# Mutations in a minibinder against a DUF3577 domain-containing protein

An arginine on a loop of the target, met by both hydrophobic and acidic side chains of the starting binder, was the most distinctive residue of a site rich in basic residues and tyrosines. The target was a DUF3577 domain-containing protein from Pseudomonadota, possibly a single domain of it, and the binder had 84 residues. All structures and outcomes described here came from a predictive model and may not reflect real binding.

Target sequence: MTATTTQNTDHFNLHVNGVGYLNRVRWVETKSNGRKAQPFLACSISALRGNSEQPDYTYFDLRVSGSEAIQMVEQLMVDVDAQRKVVLSFRIGDIYPHLYMRDIRDDRGNRTNGREPAALIKGRLLLINSISIDGENVY

Starting binder sequence: MNFYEFQEKLLAASRKIVKENPGNPDEIKHKVKQAFYSLLDETGSAGQFVPPGSPGFAEDKIYQEFKELLKKNGLSDLAEILSQ

Predicted structure:
């Protein structure tokens, strides 16, 4: 018996689809109200944007969501750690801007008393449609 | 700039700085840190992923990842200098 009925929970489909470079795959430990919470898998994607001859990038800082995506990204950790170029076609969801203040640094790389606003886009990596490693399609 | 280009530029800059400043670990450390943060700014957002209860500035994590990158690429002595 393979009762694989996944309870579909209705979610709003705030999705971004694209192609980009996978990096910074790591397990992140969390605490909730001072208690240790279950760790989650995180990654970064440099998503290709604009003209293919002069591409620009949109950077995503992501939590990997869903057992299938987690399994795939975890298997890719070894390739990312080996400095291989991993390219995904992906679906990202639930994006939002994360605002923070970062230190302004002097010519020696030391923090000054100055700080400036910065932003990154956070979200969830929901689905991987294809994988290329060093130019070779592997999924 | 994607993260792989970031890594390649950072390694290239690190090798150049070490070559140009023989016997001067303080100057090497200074220039490598400067290159690291300058290149990090160019990525526009190598920031942190901070869920509730998770510690971490992405800059500190990326800096530690940079030291590991150096070790993997034959620059362990530089990684040692940066840890002092």
């Amino acid at each position: 018996m393979t009762a694989t009925t996944t309870q579909n929970t209705d979610h709003f489909n705030l999705h971004v689809n694209g192609v980009g470079y996978l990096n910074r795959v790591r397990w992140v430990e969390t605490k909730s109200n001072g208690r240790k919470a279950q760790p989650f898998l995180a990654c970064s994607i440099s998503a290709l944007r604009g003209n293919s001859e002069q591409p620009d990038y949109t950077y995503f800082d992501l939590r990997v969501s869903g057992s299938e995506a987690i399994q795939m990204v975890e298997q890719l950790m070894v390739d990312v750690d080996a400095q291989r170029k991993v390219v995904l076609s992906f679906r990202i969801g639930d994006i939002y801007p994360h605002l923070y203040m970062r230190d302004i640094r002097d010519d020696r790389g030391n923090r000054t008393n100055g700080r400036e606003p910065a932003a990154l886009i956070k979200g969830r990596l929901l689905l991987i449609n294809s994988i290329s490693i060093d130019g070779e399609n592997v999924y | 700039m994607n993260f792989y280009e970031f890594q390649e530029k950072l390694l290239a800059a690190s090798r150049k700085i070490v070559k140009e400043n023989p016997g001067n670990p303080d100057e090497i450390k200074h220039k490598v840190k400067q290159a690291f943060y300058s290149l990090l700014d160019e990525t526009g957002s190598a920031g942190q992923f901070v869920p509730p209860g998770s510690p971490g500035f992405a800059e500190d994590k990326i800096y530690q990842e940079f030291k590991e990158l150096l070790k993997k690429n034959g620059l362990s002595d530089l990684a040692e200098i940066l840890s002092q």

At the outset, that arginine, target R24, lay against binder F3 and I62 and formed a salt bridge with binder E65. Binder helix 1 lay near target Y21, R84 and K85, helix 2 near the target loop around D107, and helix 3 near target Q83. A long loop between helices 2 and 3 crossed the target's strands. Each trial introduced mutations into the best design so far, termed the template, and was compared with it.

## Trial 1: Q48K

The Q48K variant was predicted to bind about as tightly as the template. In the binder's long loop, Q48 had formed a backbone hydrogen bond to target K122. The pose shifted, and K48 instead rested against target Y100 and R102. The new packing may have been offset by repulsion between the lysine and R102. The mutation was not kept.

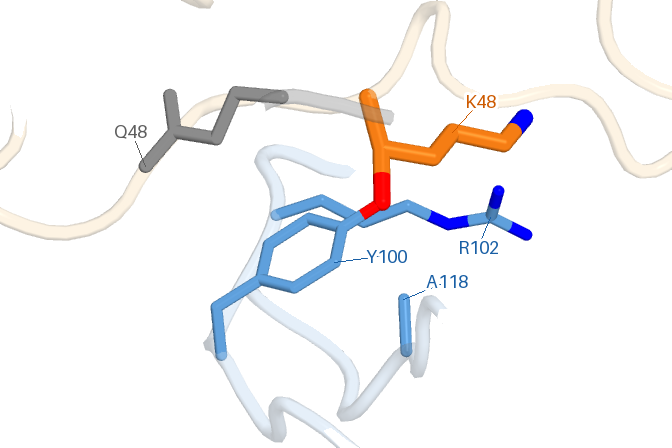
Q48K near target Y100, R102 and A118, with the old binder laid onto the new pose, the old side chain in gray, the new one in orange and target residues in blue. In every panel, a dashed line is a polar contact in that particular model; the text follows the consensus of the predictions, so the two can differ.

## Trial 2: P51R/S54N/N73D

Predicted binding after P51R/S54N/N73D was worse than that of the template. In the binder loop, P51 had only grazed target T30 and S54 had no stable contact, while N73 in helix 3 had hydrogen bonded to target Q83. The variant could not be placed reliably on the target. An added arginine may have suited this basic surface poorly, but the mutations could not be assessed separately, and all were discarded.

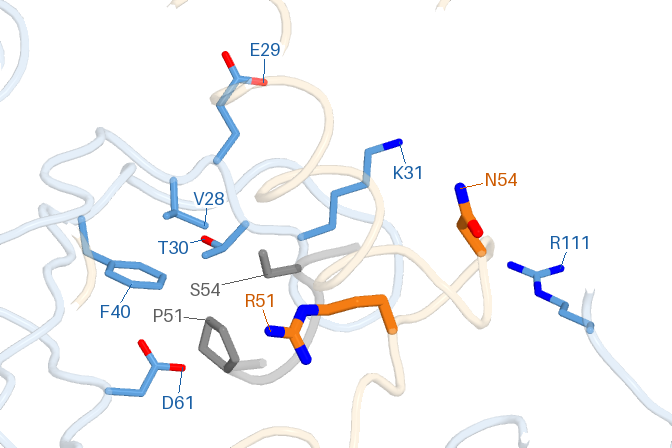
P51R and S54N near target V28, T30, K31 and D61, with the variant laid onto the earlier design's pose.

## Trial 3: P55A

With P55A in place, the modelled binder appeared to match the template. Neither proline nor alanine at this loop position made lasting contact with the target. Although the pose moved, the proline's rigidity seemed to matter little. The template was unchanged.

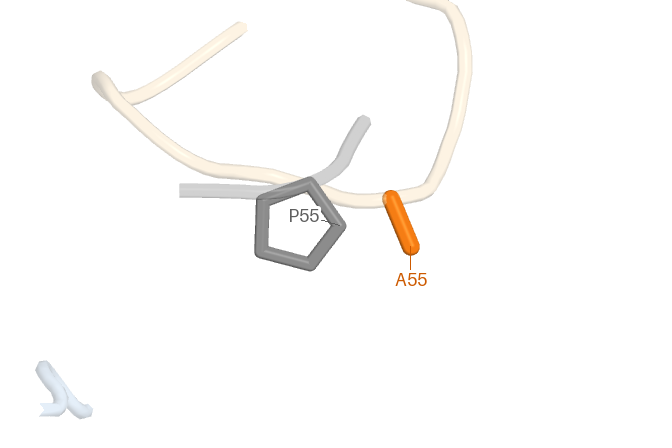
P55A with the old binder laid onto the new pose and no target residue close enough to be drawn.

## Trial 4: Q34K

Once the binder took on Q34K, its predicted engagement with the target was enhanced. Q34 in helix 2 had lain against target D107 and hydrogen bonded to its backbone, and K34 kept only the packing. A lysine beside an aspartate is electrostatically reasonable, but no salt bridge was seen.

The benefit may instead have come from an accompanying shift in pose. Binder K33 now met target G109, binder F49 met target R24, and the backbone of binder A46 hydrogen bonded to target Y100. This variant became the template.

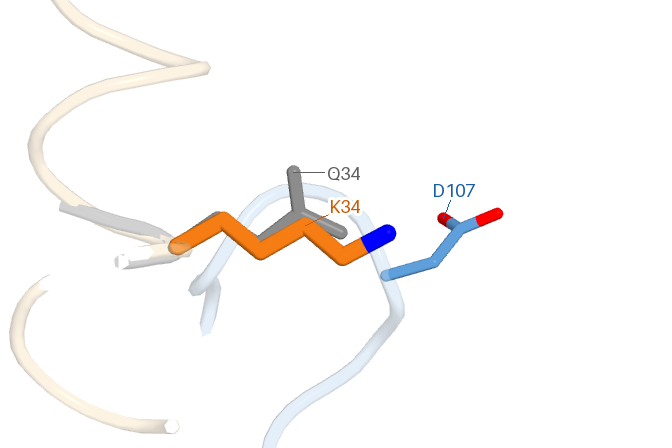
Q34K beside target D107.

## Trial 5: P51D

In the computational screen, P51D was predicted to strengthen binding. P51 had no stable contact in this template, whereas D51 formed a salt bridge with target R26 and lay against target V28. That pairing apparently outweighed the like charge of nearby target D61.

The binder loop also rearranged. Q48 took over hydrogen bonding to target Y100 from the backbone of A46 and G47, and F49 settled against target D61. P51D was carried forward.

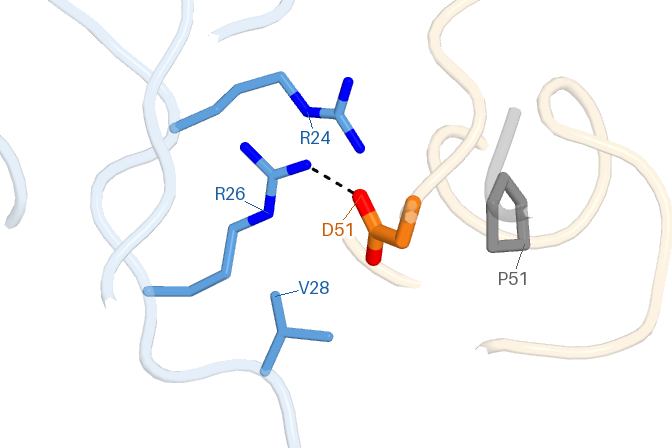
P51D near target R24, R26 and V28.

## Trial 6: D41P

In a word, the predicted effect of D41P was neutral. D41 in helix 2 had formed a salt bridge with target R102, which the proline could only rest against. Binder Q48 lost its contact with target Y100, while new hydrogen bonds joined binder Y4 to the backbone of target V86 and the backbone of binder E42 to target Y59. These gains may have compensated for the losses. D41 was retained.

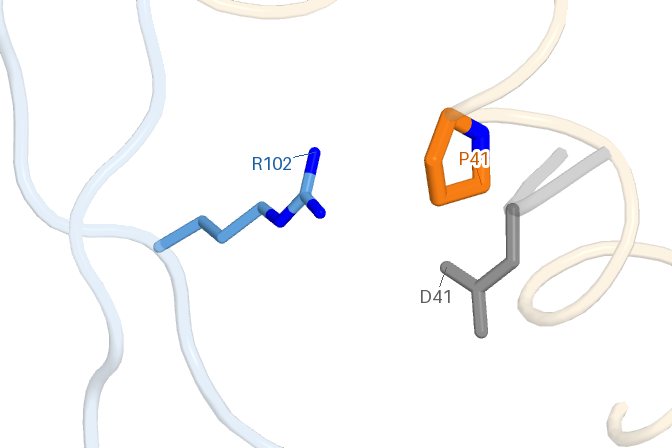
D41P beside target R102.

## Trial 7: E8K/K34R/F49R

The E8K/K34R/F49R variant was predicted to bind far less tightly than the template. Binder E8 had formed a salt bridge with target K85, K34 had touched target D107, and F49 had lain against target R24 and D61. No reliable pose emerged for the variant. E8K and F49R each put positive charge where a basic target residue had been contacted, so repulsion was a plausible cause, though no mutation was isolated. The set was dropped.

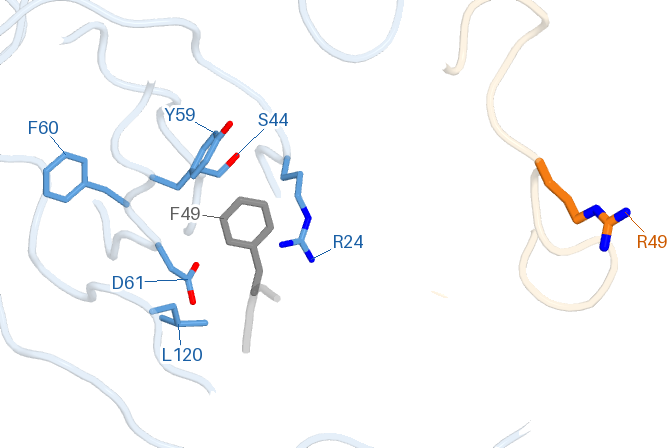
F49R near target R24, Y59, D61 and L120, with the variant laid onto the earlier design's pose.

## Trial 8: Y4F

Modelled binding after Y4F was worse than that of the template. Y4 in helix 1 had nestled among target Y21, L22, N23, R84 and K85, hydrogen bonding to the backbone of L22 and R84. Lacking the hydroxyl, F4 lost those bonds and lay against target Y21, Q83, R84 and K85.

The binder loop also lost the hydrogen bonds from Q48 to target Y100 and from the V50 backbone to target K122, along with the contact between F49 and target D61. Either set of losses could have contributed in this background. The template stayed as it was.

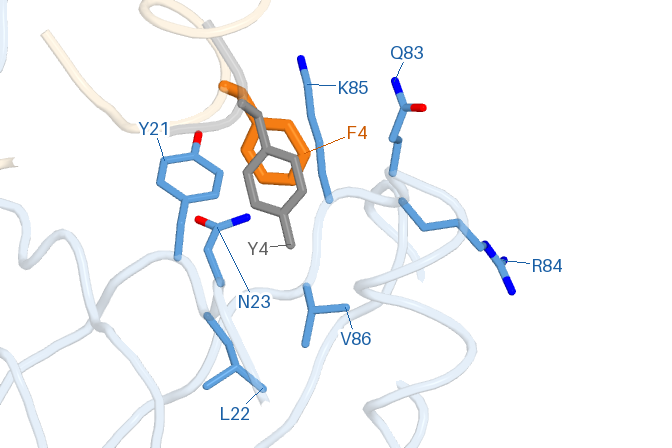
Y4F among target Y21, L22, N23, Q83, R84 and K85.

## Trial 9: Y4F/S45A/V50D

With Y4F/S45A/V50D in place, the binder was predicted to outbind the template. F4 again lacked the tyrosine's hydrogen bonds and touched only target R84 and K85. In the loop, A45 lay against target Y59 as the serine had. V50 had contacted target H98, Y100 and L120, with a backbone hydrogen bond to K122. D50 instead hydrogen bonded to H98 and formed a salt bridge with K122. The backbone of binder A46 also regained its bond to target Y100, while binder Q48 lost its own.

Because Y4F alone had been unfavorable, the gain presumably depended on the loop mutations. The new charge pair was the more obvious candidate, but V50D was not separated from S45A. All three mutations entered the template.

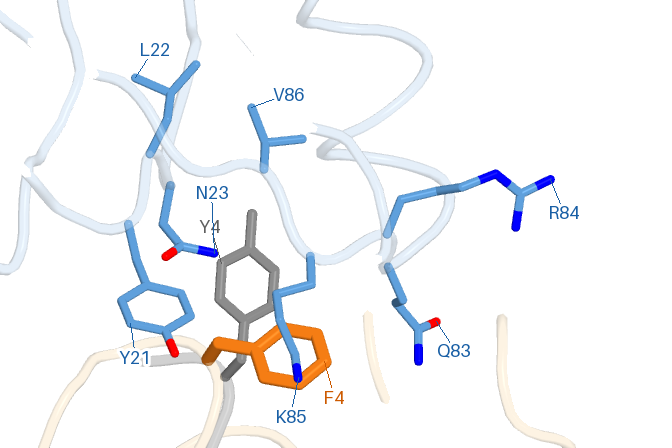
Y4F in the triple variant, near target Y21, Q83, R84 and K85.

## Trial 10: D41Y

When the binder took on D41Y, its predicted engagement was impaired. The salt bridge to target R102 gave way to packing against that arginine and a hydrogen bond to the backbone of target D103. Binder E59 gained a salt bridge with target R105, but binder F3 lost contact with target Y59. Since proline had been tolerated here in an earlier template, the tyrosine's bulk may have mattered more than the missing charge. The mutation was rejected.

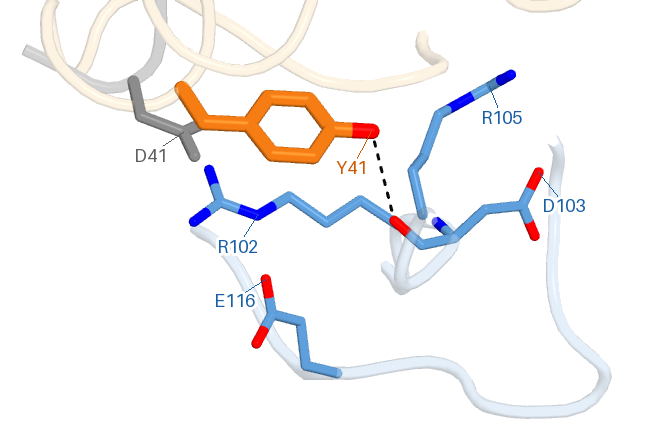
D41Y near target R102, D103, R105 and E116.

## Trial 11: A46G/G56E/A58I

The screen predicted that A46G/G56E/A58I would weaken binding. The backbone of binder A46 had hydrogen bonded to target Y100, whereas G46 only brushed Y100 and L120. Loop position 56 made no lasting contact before or after. In helix 3, I58 reached target R24, which the alanine had not.

Binder E59 and D60 also gained salt bridges with target R102 and R105, respectively. With so much apparently gained, the contacts did not readily explain the decline. The variant was set aside.

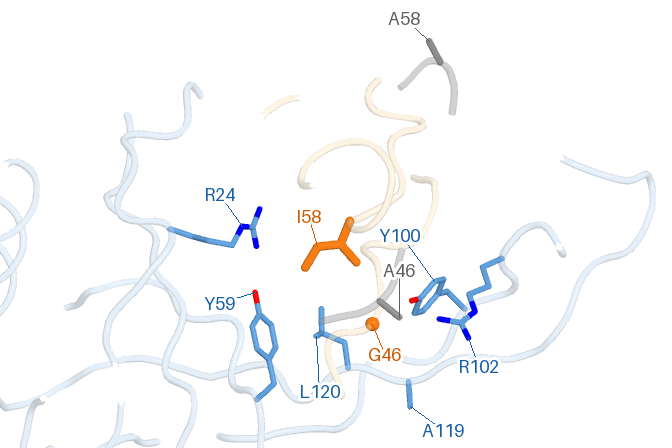
A46G and A58I near target R24, Y59, Y100, R102 and L120.

## Trial 12: K34Y/E65D/N73E

In brief, K34Y/E65D/N73E was far worse for predicted binding. Y34 lay against target D106 as well as D107, but helix 3 lost polar contacts. The shorter D65 lacked the salt bridge that E65 had made with target R24 and only skimmed Q83, and E73 did not keep the asparagine's hydrogen bond to Q83.

The pose shifted, bringing binder F4 and Q7 to target Q83 and separating binder F3 from target N23, R24 and S46. Disruption around R24 may have been important, although no single mutation could be blamed. None was kept.

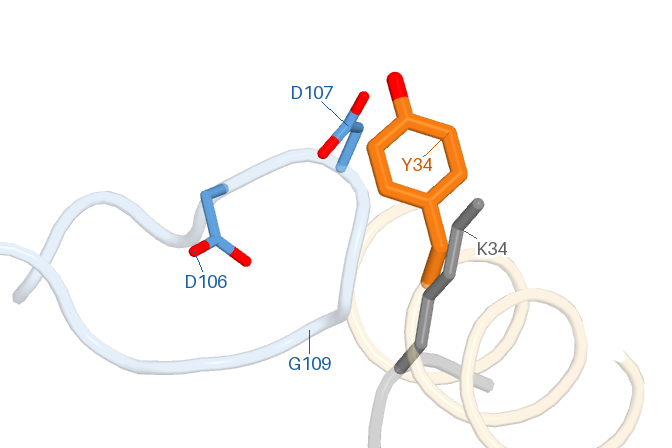
K34Y near target D106, D107 and G109.

## Trial 13: K33H/F57W/I62T

The K33H/F57W/I62T variant was expected to bind much less tightly than the template. K33 in helix 2 had touched target G109 and hydrogen bonded to N110, whereas H33 engaged target R108 and its backbone. W57 reached target R26 from a loop position that had lacked stable contacts. T62 hydrogen bonded to target R24 in place of the isoleucine's packing.

The pose moved, and binder F3 lost target R24, S46 and Y59. The nonpolar stem of R24 may have been better served by hydrophobic neighbors, but this was not tested alone. The template was retained.

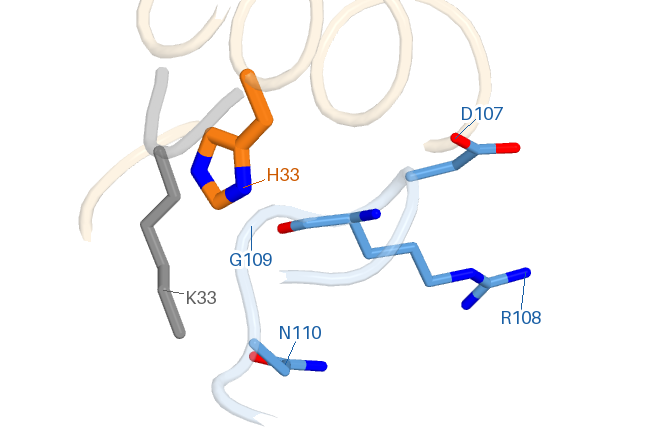
K33H beside target D107, R108, G109 and N110.

## Trial 14: A46G/G53D/G56E

Predicted binding after A46G/G53D/G56E was better than that of the template. G46 again gave up the backbone hydrogen bond to target Y100 and only lightly touched Y59, Y100 and L120. Loop positions 53 and 56 had no persistent target contact, either as glycines or as acids, so direct contacts did not explain the gain.

Added negative charge may have complemented the basic site at a distance, or the loop's preferred shape may have changed. Trial 11 shared A46G/G56E, which suggested that G53D helped, that A58I hurt, or both. All three mutations were carried forward.

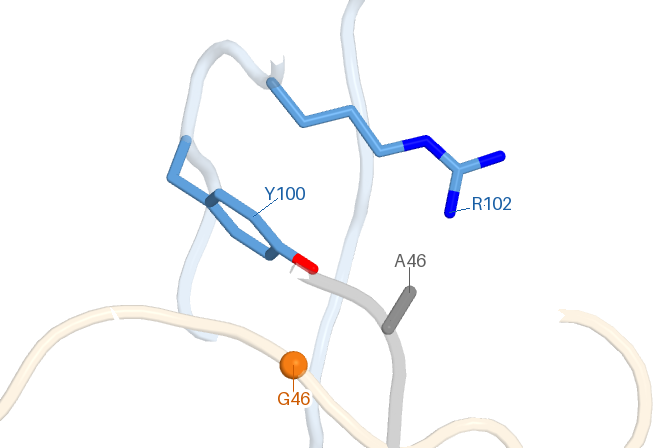
A46G near target Y100 and R102.

## Trial 15: L69M

With L69M in place, the modelled binder appeared to fall far short of the template. Both side chains at this helix 3 position lay against target Q83, so the contacts offered no explanation. The branched leucine may have fitted more firmly than the flexible methionine. L69 was kept.

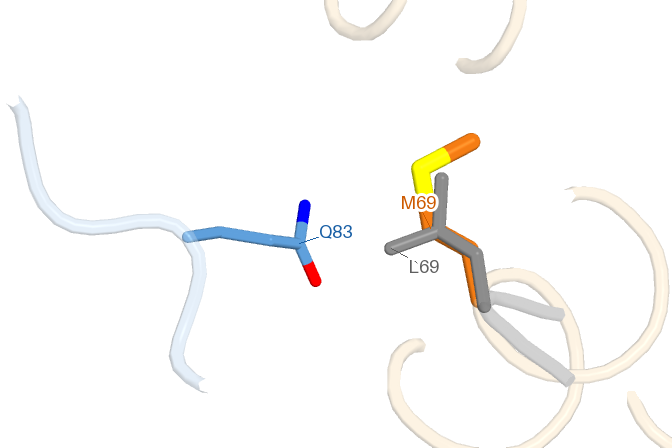
L69M beside target Q83.

## Trial 16: F57S

On taking F57S, the binder was predicted to engage the target less well. F57 had made only glancing contact with target M101, and S57 made no stable contact. So small a loss at the interface hardly accounted for the result, and the phenylalanine may have helped to organize the binder's own loop. The mutation was discarded.

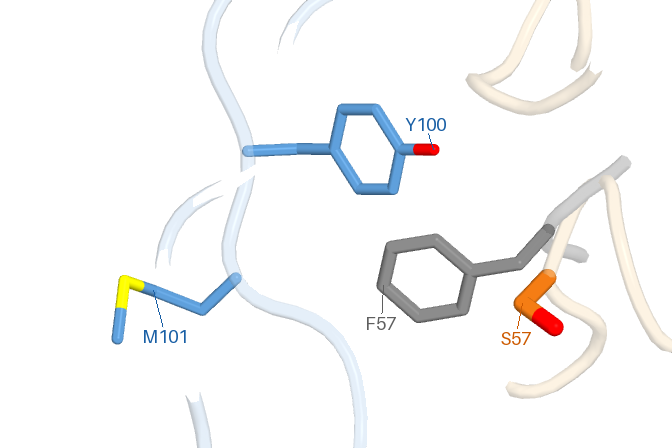
F57S near target Y100 and M101.

## Trial 17: Y37T/I62Y/N73S

In the screen, Y37T/I62Y/N73S was predicted to weaken binding greatly. Binder Y37 had both lain against and hydrogen bonded to target R105, I62 had rested on target R24, and N73 had hydrogen bonded to target Q83. The variant had no dependable pose. Shorter side chains at 37 and 73 might not have reached their partners, and a tyrosine might have crowded R24, but these effects could not be distinguished. The set was not adopted.

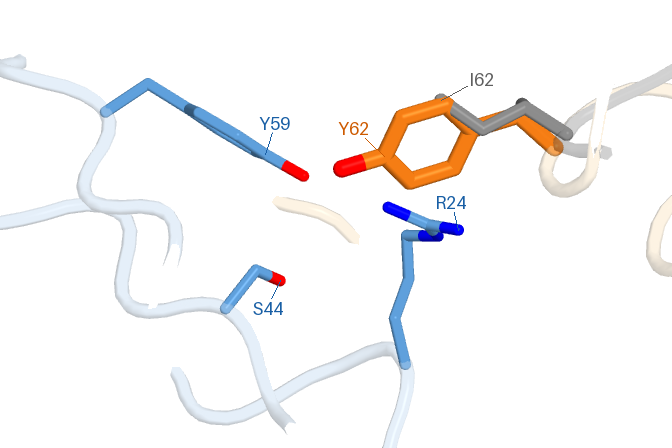
I62Y near target R24, S44 and Y59, with the variant laid onto the earlier design's pose.

## Trial 18: F4I

The computed effect of F4I could be summed up as much worse. F4 had lain against target R84 and K85, whereas I4 touched Y21 and K85 and no longer met R84. A flat aromatic ring, whether tyrosine or phenylalanine, probably covered these long basic residues better than a compact, branched side chain. F4 was retained.

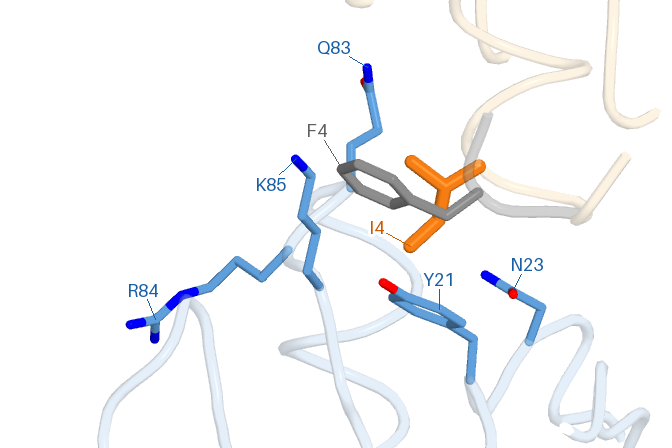
F4I near target Y21, N23, Q83, R84 and K85.

## Trial 19: A45Q

The A45Q variant was predicted to bind far less tightly than the template. Q45 still touched target Y59, but the pose shifted. Binder F4 lost target R84, while binder E27 gained a salt bridge with target R108. Serine and alanine had both been accommodated here, which suggested that the larger glutamine displaced the binder. The mutation was rejected.

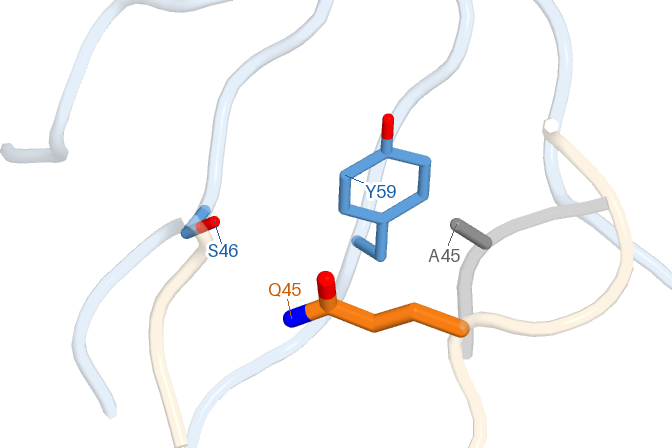
A45Q near target S46 and Y59.

## The final design

The best design overall was that of trial 14, which carried Y4F/Q34K/S45A/A46G/V50D/P51D/G53D/G56E. It was predicted to bind far better than the starting binder, with a confidently modelled interface.

Final binder sequence: MNFFEFQEKLLAASRKIVKENPGNPDEIKHKVKKAFYSLLDETGAGGQFDDPDSPEFAEDKIYQEFKELLKKNGLSDLAEILSQ

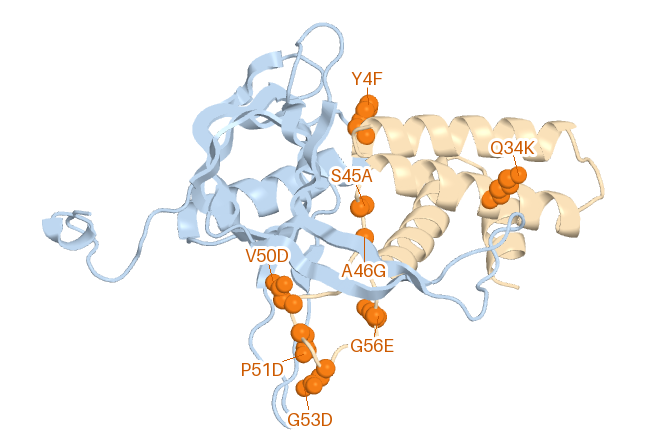
The final complex, with the target in pale blue, the binder in pale orange and side chains that differ from the start as orange spheres.

## What the predictions favored at this site

Binder helix 1 carried one end of the interface, with N2 at target Y21 and Y57, F3 at target N23, R24 and Y59, and F4 at target R84 and K85. The predictions favored an aromatic ring at position 4. Helix 3 presented hydrophobic I62 and acidic E65 to target R24, and L69 and N73 to target Q83. Helix 2 met the target's basic loop through H30 at R108, K33 at N110 and Y37 at R105, while binder D41 paired with target R102. Positions 33, 37, 62, 65 and 73 were changed only in combinations, so their individual requirements remained uncertain.

In the long binder loop, the predictions favored a small residue at position 45 against target Y59, and phenylalanine over serine at 57. The backbone of binder G47 and Q48 hydrogen bonded to target Y100 and K122. Acidic residues were favored in this loop, most clearly at 51 and, within combinations, at 50, 53 and 56. The salt bridges first seen for D50 and D51 were not among the final model's stable contacts, nor was the contact of K34 with target D107, so overall charge and pose may have mattered more than fixed pairings.

The predictions argued against isoleucine at binder position 4, tyrosine at 41, glutamine at 45 and methionine at 69. Less decisively, they disfavored combinations that placed positive charge opposite the target's basic residues or disturbed the side chains around target R24.